Q: The target is a putative pre-16S rRNA nuclease from a Thermoleophilia bacterium.

Target sequence: MADDPAWSEGRVLALDFGAKRTGVAVSDPTGVVVRPLEIVPKANTSDGLRTISDLIIEHDVTHIVVGLPTGLGGDETKQTAQARSFAARLRQSVTIPVSLHDERFTSKLADYTRAVTGSVASRDSLAACHVLESWMEAQRT

Starting minibinder: MEKKLKRKIERLRRIFYRKLRKLKKKEAKAKGEDKKKVVKQIINLKVDYMKKVEKVWKKIKRVRRRRRRRRHRRHR

The two are predicted to dock like this:
Amino acid sequence: MADDPAWSEGRVLALDFGAKRTGVAVSDPTGVVVRPLEIVPKANTSDGLRTISDLIIEHDVTHIVVGLPTGLGGDETKQTAQARSFAARLRQSVTIPVSLHDERFTSKLADYTRAVTGSVASRDSLAACHVLESWMEAQRT
Amino acid sequence: MEKKLKRKIERLRRIFYRKLRKLKKKEAKAKGEDKKKVVKQIINLKVDYMKKVEKVWKKIKRVRRRRRRRRHRRHR
Repeated sequence: MADDPAWSEGRVLALDFGAKRTGVAVSDPTGVVVRPLEIVPKANTSDGLRTISDLIIEHDVTHIVVGLPTGLGGDETKQTAQARSFAARLRQSVTIPVSLHDERFTSKLADYTRAVTGSVASRDSLAACHVLESWMEAQRT
Repeated sequence: MEKKLKRKIERLRRIFYRKLRKLKKKEAKAKGEDKKKVVKQIINLKVDYMKKVEKVWKKIKRVRRRRRRRRHRRHR
């Protein structure tokens, strides 16, 4: 009861960055539930960034979360560096806040979208749902 | 009008979290096929919440749009 999360207006868009395929998820307008969207191909290109900008407008996005794929124990990898570089470029391309979120919590499977959307949602975008749920959970104090 | 719609969202959120907490307790205890059934119930709860909130949100955006149009007409 005192544990009901606070909410603010606006959707959060989560990106699970990959050089060729970036998974995408979006929250409801109150930041409670998430759903997968189609992947963004080659997100760290002019066309990819334009696609993300279009998603921001289409969904009234007010915050972006980029998953940060660290190694076990939090080690920086090549994938980690690529995600940081992408996030930095994205920050310069958009006018809304971009946060990084550590992806080490892989034990939460993409179970709920798999059961509802079945096999239609890509694995990458289901991973983005995990990033977004994890980030939203971390915002609850 | 907008204030009433926001209160409806708050009620929807409260009901959702109450139901989610109960299902999460069941999920923690469940195994095998029973666990799969509870996971499906959680997914259905989330989908239902999404649909209800999106419907109310559309109304809020419509109200806000009408306010902007009235201000522009008065400016003329």

A: All structures and binding effects discussed here are computed, not measured.

Q: The first trial puts glutamine in place of the binder's Lys46, Glu54 and Arg64. Would you expect that to loosen its hold on the target?

A: Yes, the predicted hold loosens greatly. In the parent, the best design so far, these second-helix residues form salt bridges with the target's Glu133, Arg11 and Glu9, respectively. Uncharged glutamine cannot replace those bridges, and the variant has no reliable docking position. The substitutions' separate effects are unknown.

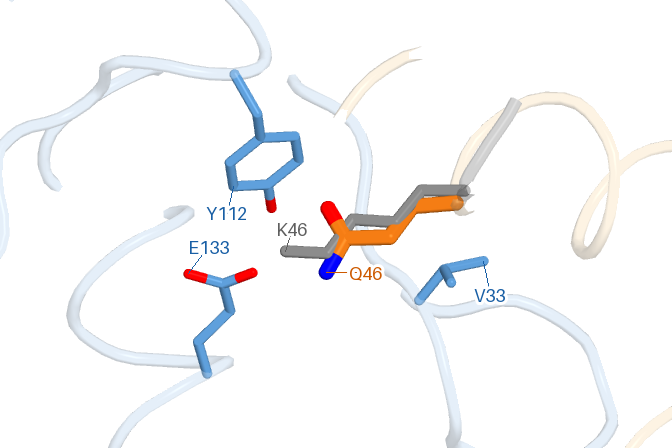
Glutamine in place of Lys46, overlaid on the parent's pose near target Val33, Tyr112 and Glu133, with the old side chain gray, the new one orange and target residues blue. Here and below, any dashes link polar atoms that lie close in one sampled model; the discussion ignores those that don't recur across predictions.

Q: Is binding enhanced by tryptophan in place of Phe16, on the binder's first helix?

A: No, predicted binding is sharply diminished. Phenylalanine rests against the target's Val32 and Val33, whereas tryptophan keeps only Val32. The binder's Tyr17 also loses Val32, and its Met50 loses target Val34 and Arg35. The larger ring probably crowds this hydrophobic patch.

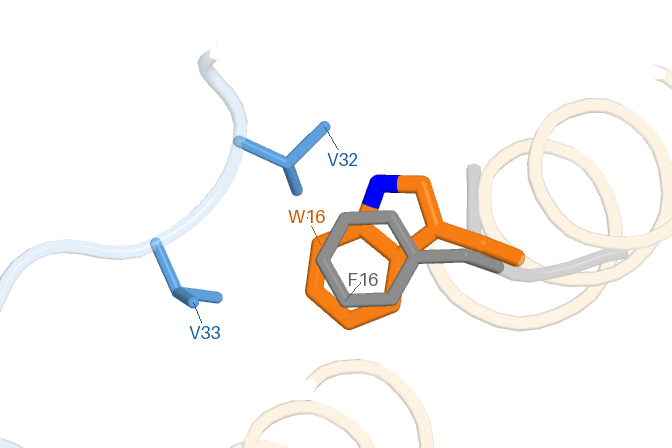
Tryptophan in place of Phe16, beside target Val32 and Val33.

Q: Leucine in place of Phe16, glutamate in place of Lys46 and threonine in place of Val53: good idea or bad idea for binding?

A: Bad idea; computed binding drops steeply, and the binder's placement becomes uncertain. Glutamate would bring a negative charge toward the target's Glu133. Leucine offers less surface to the target's valines, and threonine adds polarity beside its Pro29. Any of these could contribute.

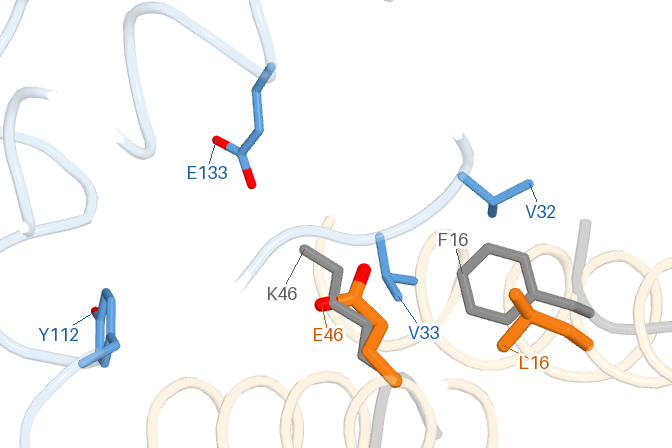
Glutamate in place of Lys46 and leucine in place of Phe16, with target Val32, Val33, Tyr112 and Glu133.

Q: Would you expect tyrosine in place of Phe16, lysine in place of Tyr17 and phenylalanine in place of Ile43 to help the binder engage?

A: No, predicted engagement seems unaffected, so the parent stays. Tyr16 keeps both target valines. Lys17 gives up tyrosine's packing against target Pro5 and Val32 and its hydrogen bond to Arg140. Position 43 shifts from target Ala115 to Thr117, while the binder's Val39 gains target Val116 and its Arg13 gains Thr30. Gains and losses may cancel.

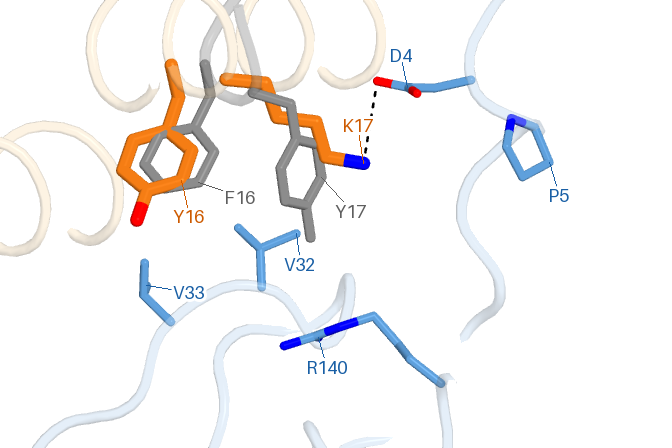
Tyrosine in place of Phe16 and lysine in place of Tyr17, with target Asp4, Pro5, Val32, Val33 and Arg140.

Q: Would isoleucine in place of Val53 loosen the hold?

A: No, the modelled hold is about the same, and valine stays. Valine touches Pro29 in a target loop, and the longer isoleucine also reaches Asp28 and Thr30. However, the binder's Arg13 slips off target Val32, possibly offsetting the extra packing.

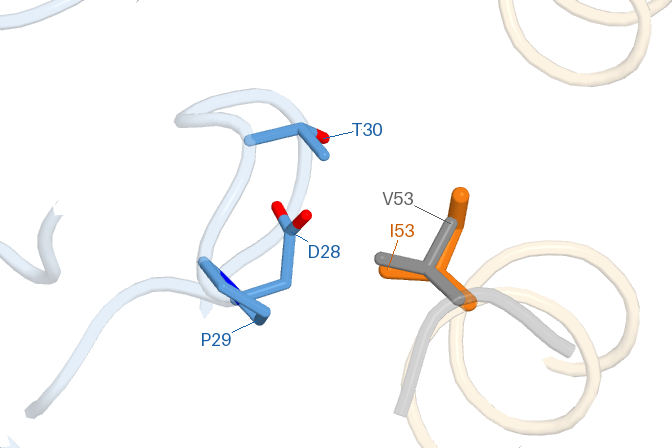
Isoleucine in place of Val53, beside target Asp28, Pro29 and Thr30.

Q: Is binding enhanced by leucine in place of Lys46?

A: No, it is predicted to be greatly diminished, with no dependable bound arrangement. Lysine lays its hydrocarbon stem against the target's Val33 and pairs its charged tip with Glu133. Leucine supplies hydrocarbon but neither the reach nor the charge. This lone substitution shows that changing Lys46 is enough to undo the modelled interface.

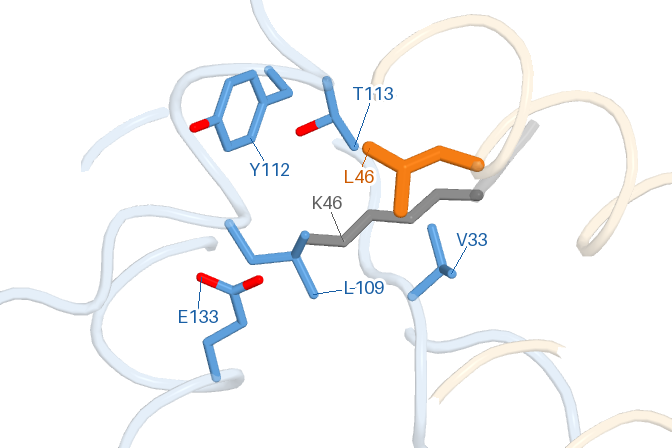
Leucine in place of Lys46, with target Val33, Leu109, Tyr112, Thr113 and Glu133.

Q: Methionine in place of Tyr17: good idea or bad idea?

A: Bad idea; predicted binding drops. Methionine only grazes the target's Val32, giving up Pro5 and the hydrogen bond to Arg140. Those losses may explain the decline. Lysine lost these contacts too with no net cost, but its accompanying substitutions may have compensated.

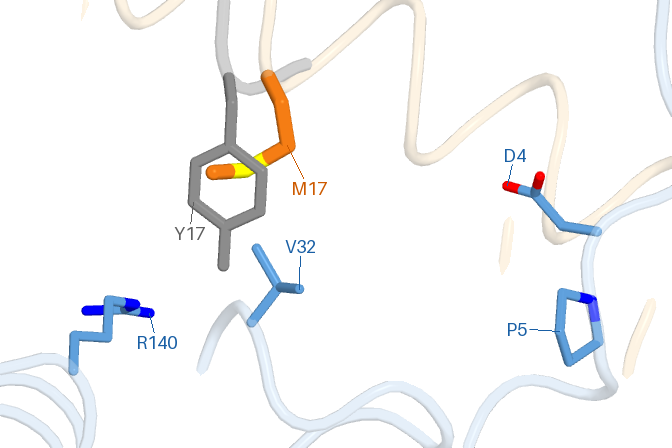
Methionine in place of Tyr17, with target Asp4, Pro5, Val32 and Arg140.

Q: Would glutamine in place of Met50 help the binder engage?

A: No, computed engagement is much the same, and methionine stays. Glutamine keeps the target's Val33 and Arg35 but loses Asp28 and Val34. The binder's Glu10 also stops packing against target Trp7, and its Ile43 leaves Ala115. The contacts do not explain why this costs so little.

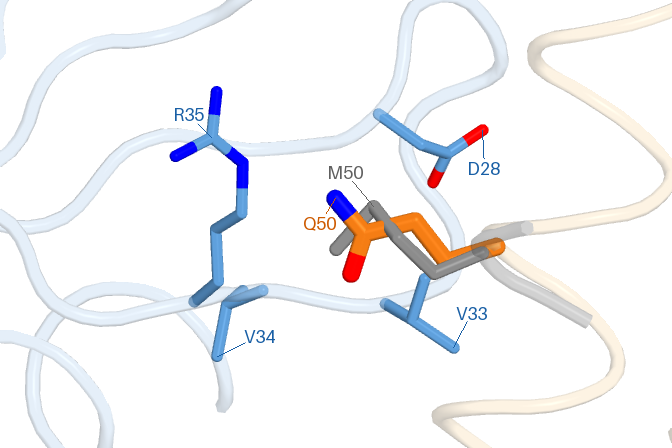
Glutamine in place of Met50, with target Asp28, Val33, Val34 and Arg35.

Q: Would you expect histidine in place of Ile43 to loosen the hold?

A: No, the predicted hold tightens, and this becomes the parent. Isoleucine touched the target's Ala115; histidine lies against Thr117, and the binder's Lys36 and Val39 now meet Val116. This part of the second helix seems to settle better against the target's helix. Phenylalanine made a similar shift in a mixed trial, so a ring may be what encourages it.

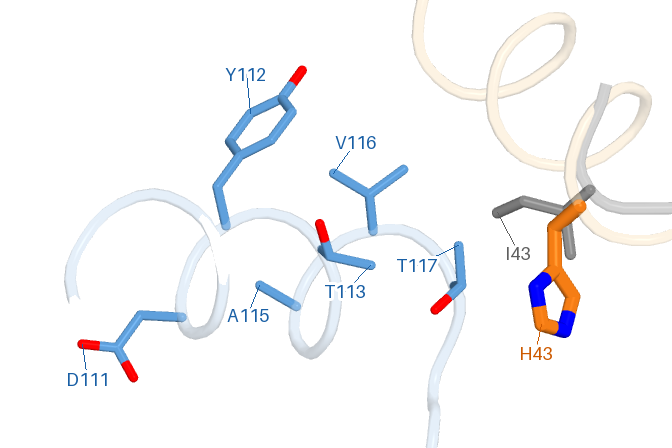
Histidine in place of Ile43, near target Tyr112, Ala115, Val116 and Thr117.

Q: Is binding enhanced by histidine in place of Tyr17, tyrosine in place of Met50 and proline in place of His75?

A: No, it is essentially unaltered in the predictions, and none is kept. Tyr50 preserves methionine's contacts and adds a hydrogen bond to the target's Arg11. His17 only brushes target Val32, which tyrosine packed against, perhaps cancelling a gain. Position 75 has no lasting target contact either way.

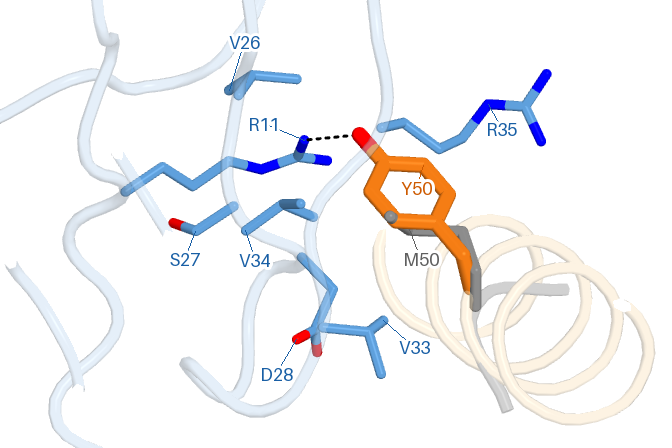
Tyrosine in place of Met50, with target Arg11, Asp28, Val33, Val34 and Arg35.

Q: Lysine in place of Phe16, with tyrosine in place of both Lys40 and Lys46: good idea or bad idea?

A: Bad idea; expected binding falls sharply, and no trustworthy complex emerges. Lys16 would put a charge on the target's valine patch, and Tyr46 cannot form the salt bridge with its Glu133. Lys40 had no stable contact to lose, so the other positions are likelier causes.

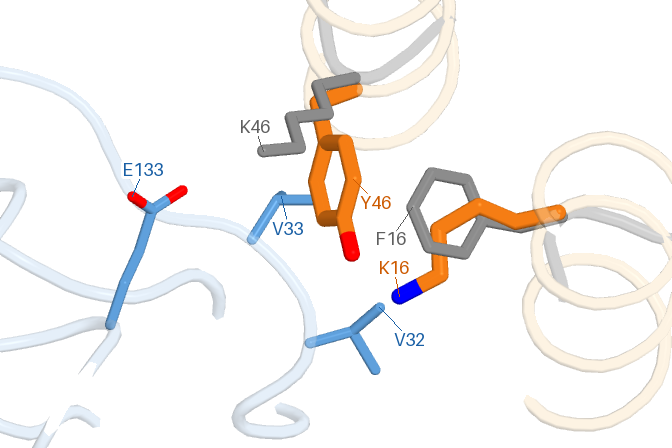
Tyrosine in place of Lys46 and lysine in place of Phe16, overlaid on the parent's pose near target Val32, Val33 and Glu133.

Q: Would serine in place of Met1, phenylalanine in place of Met50 and histidine in place of Trp57 help the binder engage?

A: Yes, they should help by the predictions, and all three pass into the new parent. Phe50 keeps methionine's contacts and adds the target's Ser27. His57 retains target Pro29 but lets go of Trp7 and Glu9. The binder's Lys6 trades its salt bridge with Glu9 for packing against Trp7, while position 1 stays off the interface. Broader coverage by Phe50 is a plausible benefit, but the credit belongs to the combination.

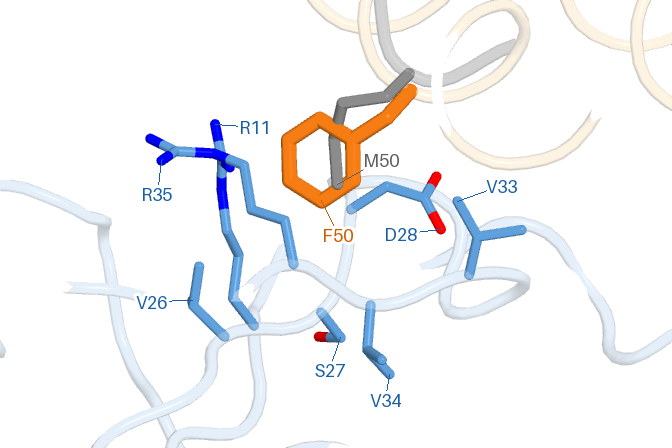
Phenylalanine in place of Met50, with target Ser27, Asp28, Val33, Val34 and Arg35.

Q: Would glutamate in place of Tyr17, methionine in place of Lys46 and alanine in place of Glu54 loosen the hold?

A: Yes, the predicted hold is far looser, with no convincing placement. The side chains that formed salt bridges to the target's Glu133 and Arg11 are gone, and Glu17 would bring a like charge near its Asp4, which Tyr17 touches in this parent. Losing Lys46 might suffice, judging by the leucine trial.

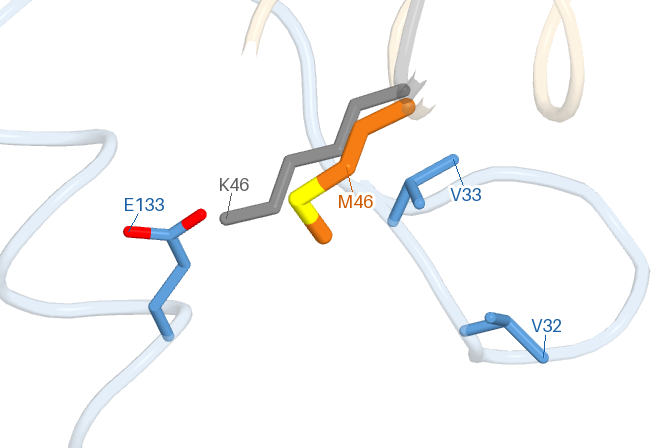
Methionine in place of Lys46, overlaid on the parent's pose near target Val32, Val33 and Glu133.

Q: Is binding enhanced by arginine in place of Lys4, tyrosine in place of Phe50 and aspartate in place of Lys51?

A: No, computed binding is essentially unaltered, and the parent stands. Tyr50 matches phenylalanine's packing and again hydrogen-bonds to the target's Arg11. Asp51 gains only a glancing contact with target Arg35, and position 4 stays clear. The hydrogen bond may merely repay the cost of taking a hydroxyl out of water.

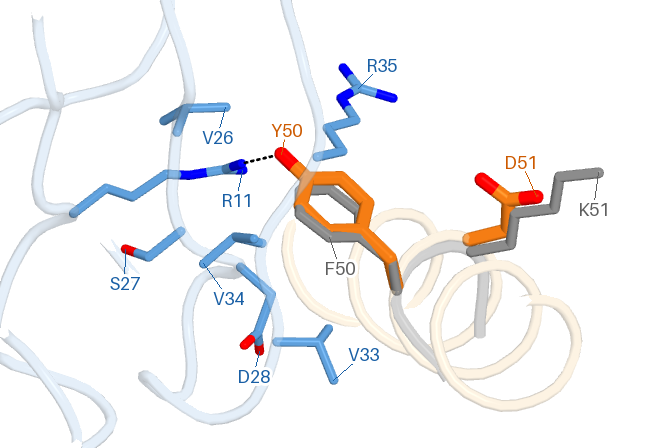
Tyrosine in place of Phe50 and aspartate in place of Lys51, with target Arg11, Ser27, Val33 and Arg35.

Q: Phenylalanine in place of Glu10, leucine in place of Lys40 and glutamate in place of Tyr49: good idea or bad idea?

A: Bad idea; modelled binding drops. Tyr49 hydrogen-bonds to the target's Thr30 and covers Val32 and Val33, while glutamate keeps only Val33. The binder's Val53 also shifts from target Pro29 to Asp28. Phe10 loses glutamate's faint contact with target Trp7, and Leu40 settles against Thr117. Replacing Tyr49 looks the likeliest cause, though it is not isolated.

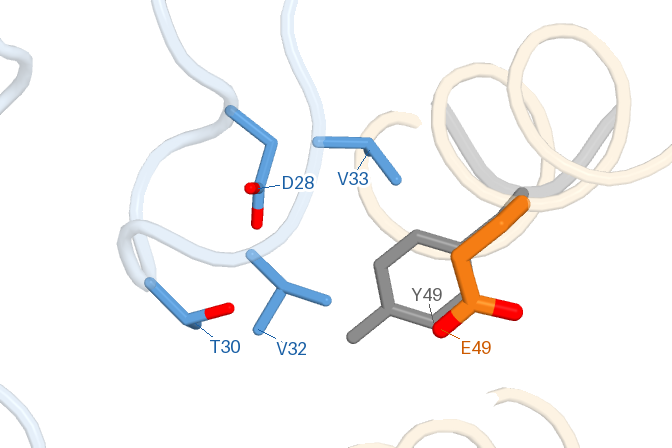
Glutamate in place of Tyr49, with target Asp28, Thr30, Val32 and Val33.

Q: Would arginine in place of Lys46, aspartate in place of Glu54 and glutamate in place of Arg64 help the binder engage?

A: No, they are predicted to hinder engagement. Arg46 still touches the target's Val33 but forms no bridge to Glu133, suggesting that geometry matters as well as charge. Asp54 preserves the bridge to target Arg11, while Glu64 loses the one to Glu9. Either broken pair could contribute.

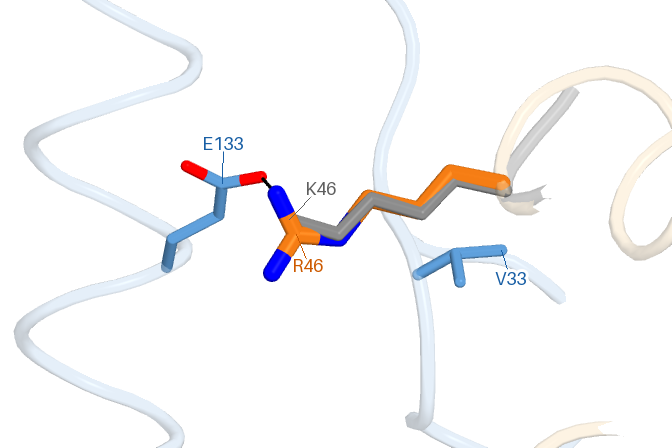
Arginine in place of Lys46, with target Val33 and Glu133.

Q: Which design comes out best overall?

A: The one with serine in place of Met1, histidine in place of Ile43, phenylalanine in place of Met50 and histidine in place of Trp57. Its predicted binding is far better than the starting design's, and its interface is modelled with confidence.

Final sequence: SEKKLKRKIERLRRIFYRKLRKLKKKEAKAKGEDKKKVVKQIHNLKVDYFKKVEKVHKKIKRVRRRRRRRRHRRHR

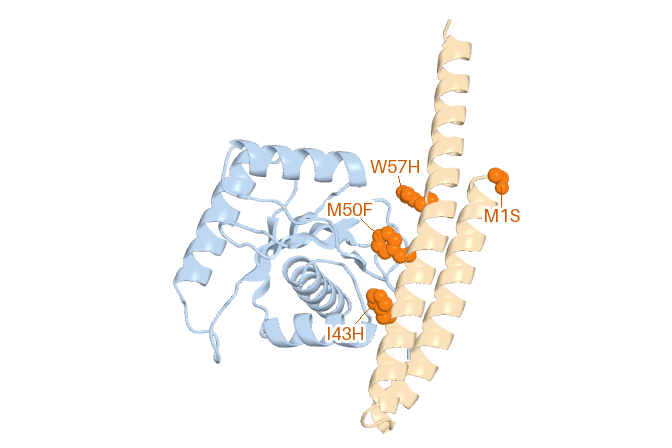
The whole final complex, with the target pale blue, the binder pale orange and side chains that differ from the start as orange spheres.

Q: What does this target want from a binder?

A: The predictions favor aromatic cover over the target's Val32 and Val33, supplied by the binder's Phe16, Tyr17 and Tyr49, the last also hydrogen-bonding to Thr30. Beside them, they strongly favor lysine at binder position 46, spanning target Val33 and Glu133. They also favor histidine at 43, against target Thr117. Position 50 is more forgiving, accommodating phenylalanine, tyrosine, methionine or glutamine, and 53 takes valine or isoleucine against target Pro29.

The best design also pairs its Glu54, Lys61 and Arg64 with the target's Arg11, Asp60 and Glu9, though none is tested alone. The predictions argue against replacing Lys46, enlarging Phe16 to tryptophan or putting methionine at 17. Less certainly, since these come from mixed trials, they argue against lysine at 16 and glutamate at 17, 49 or 64.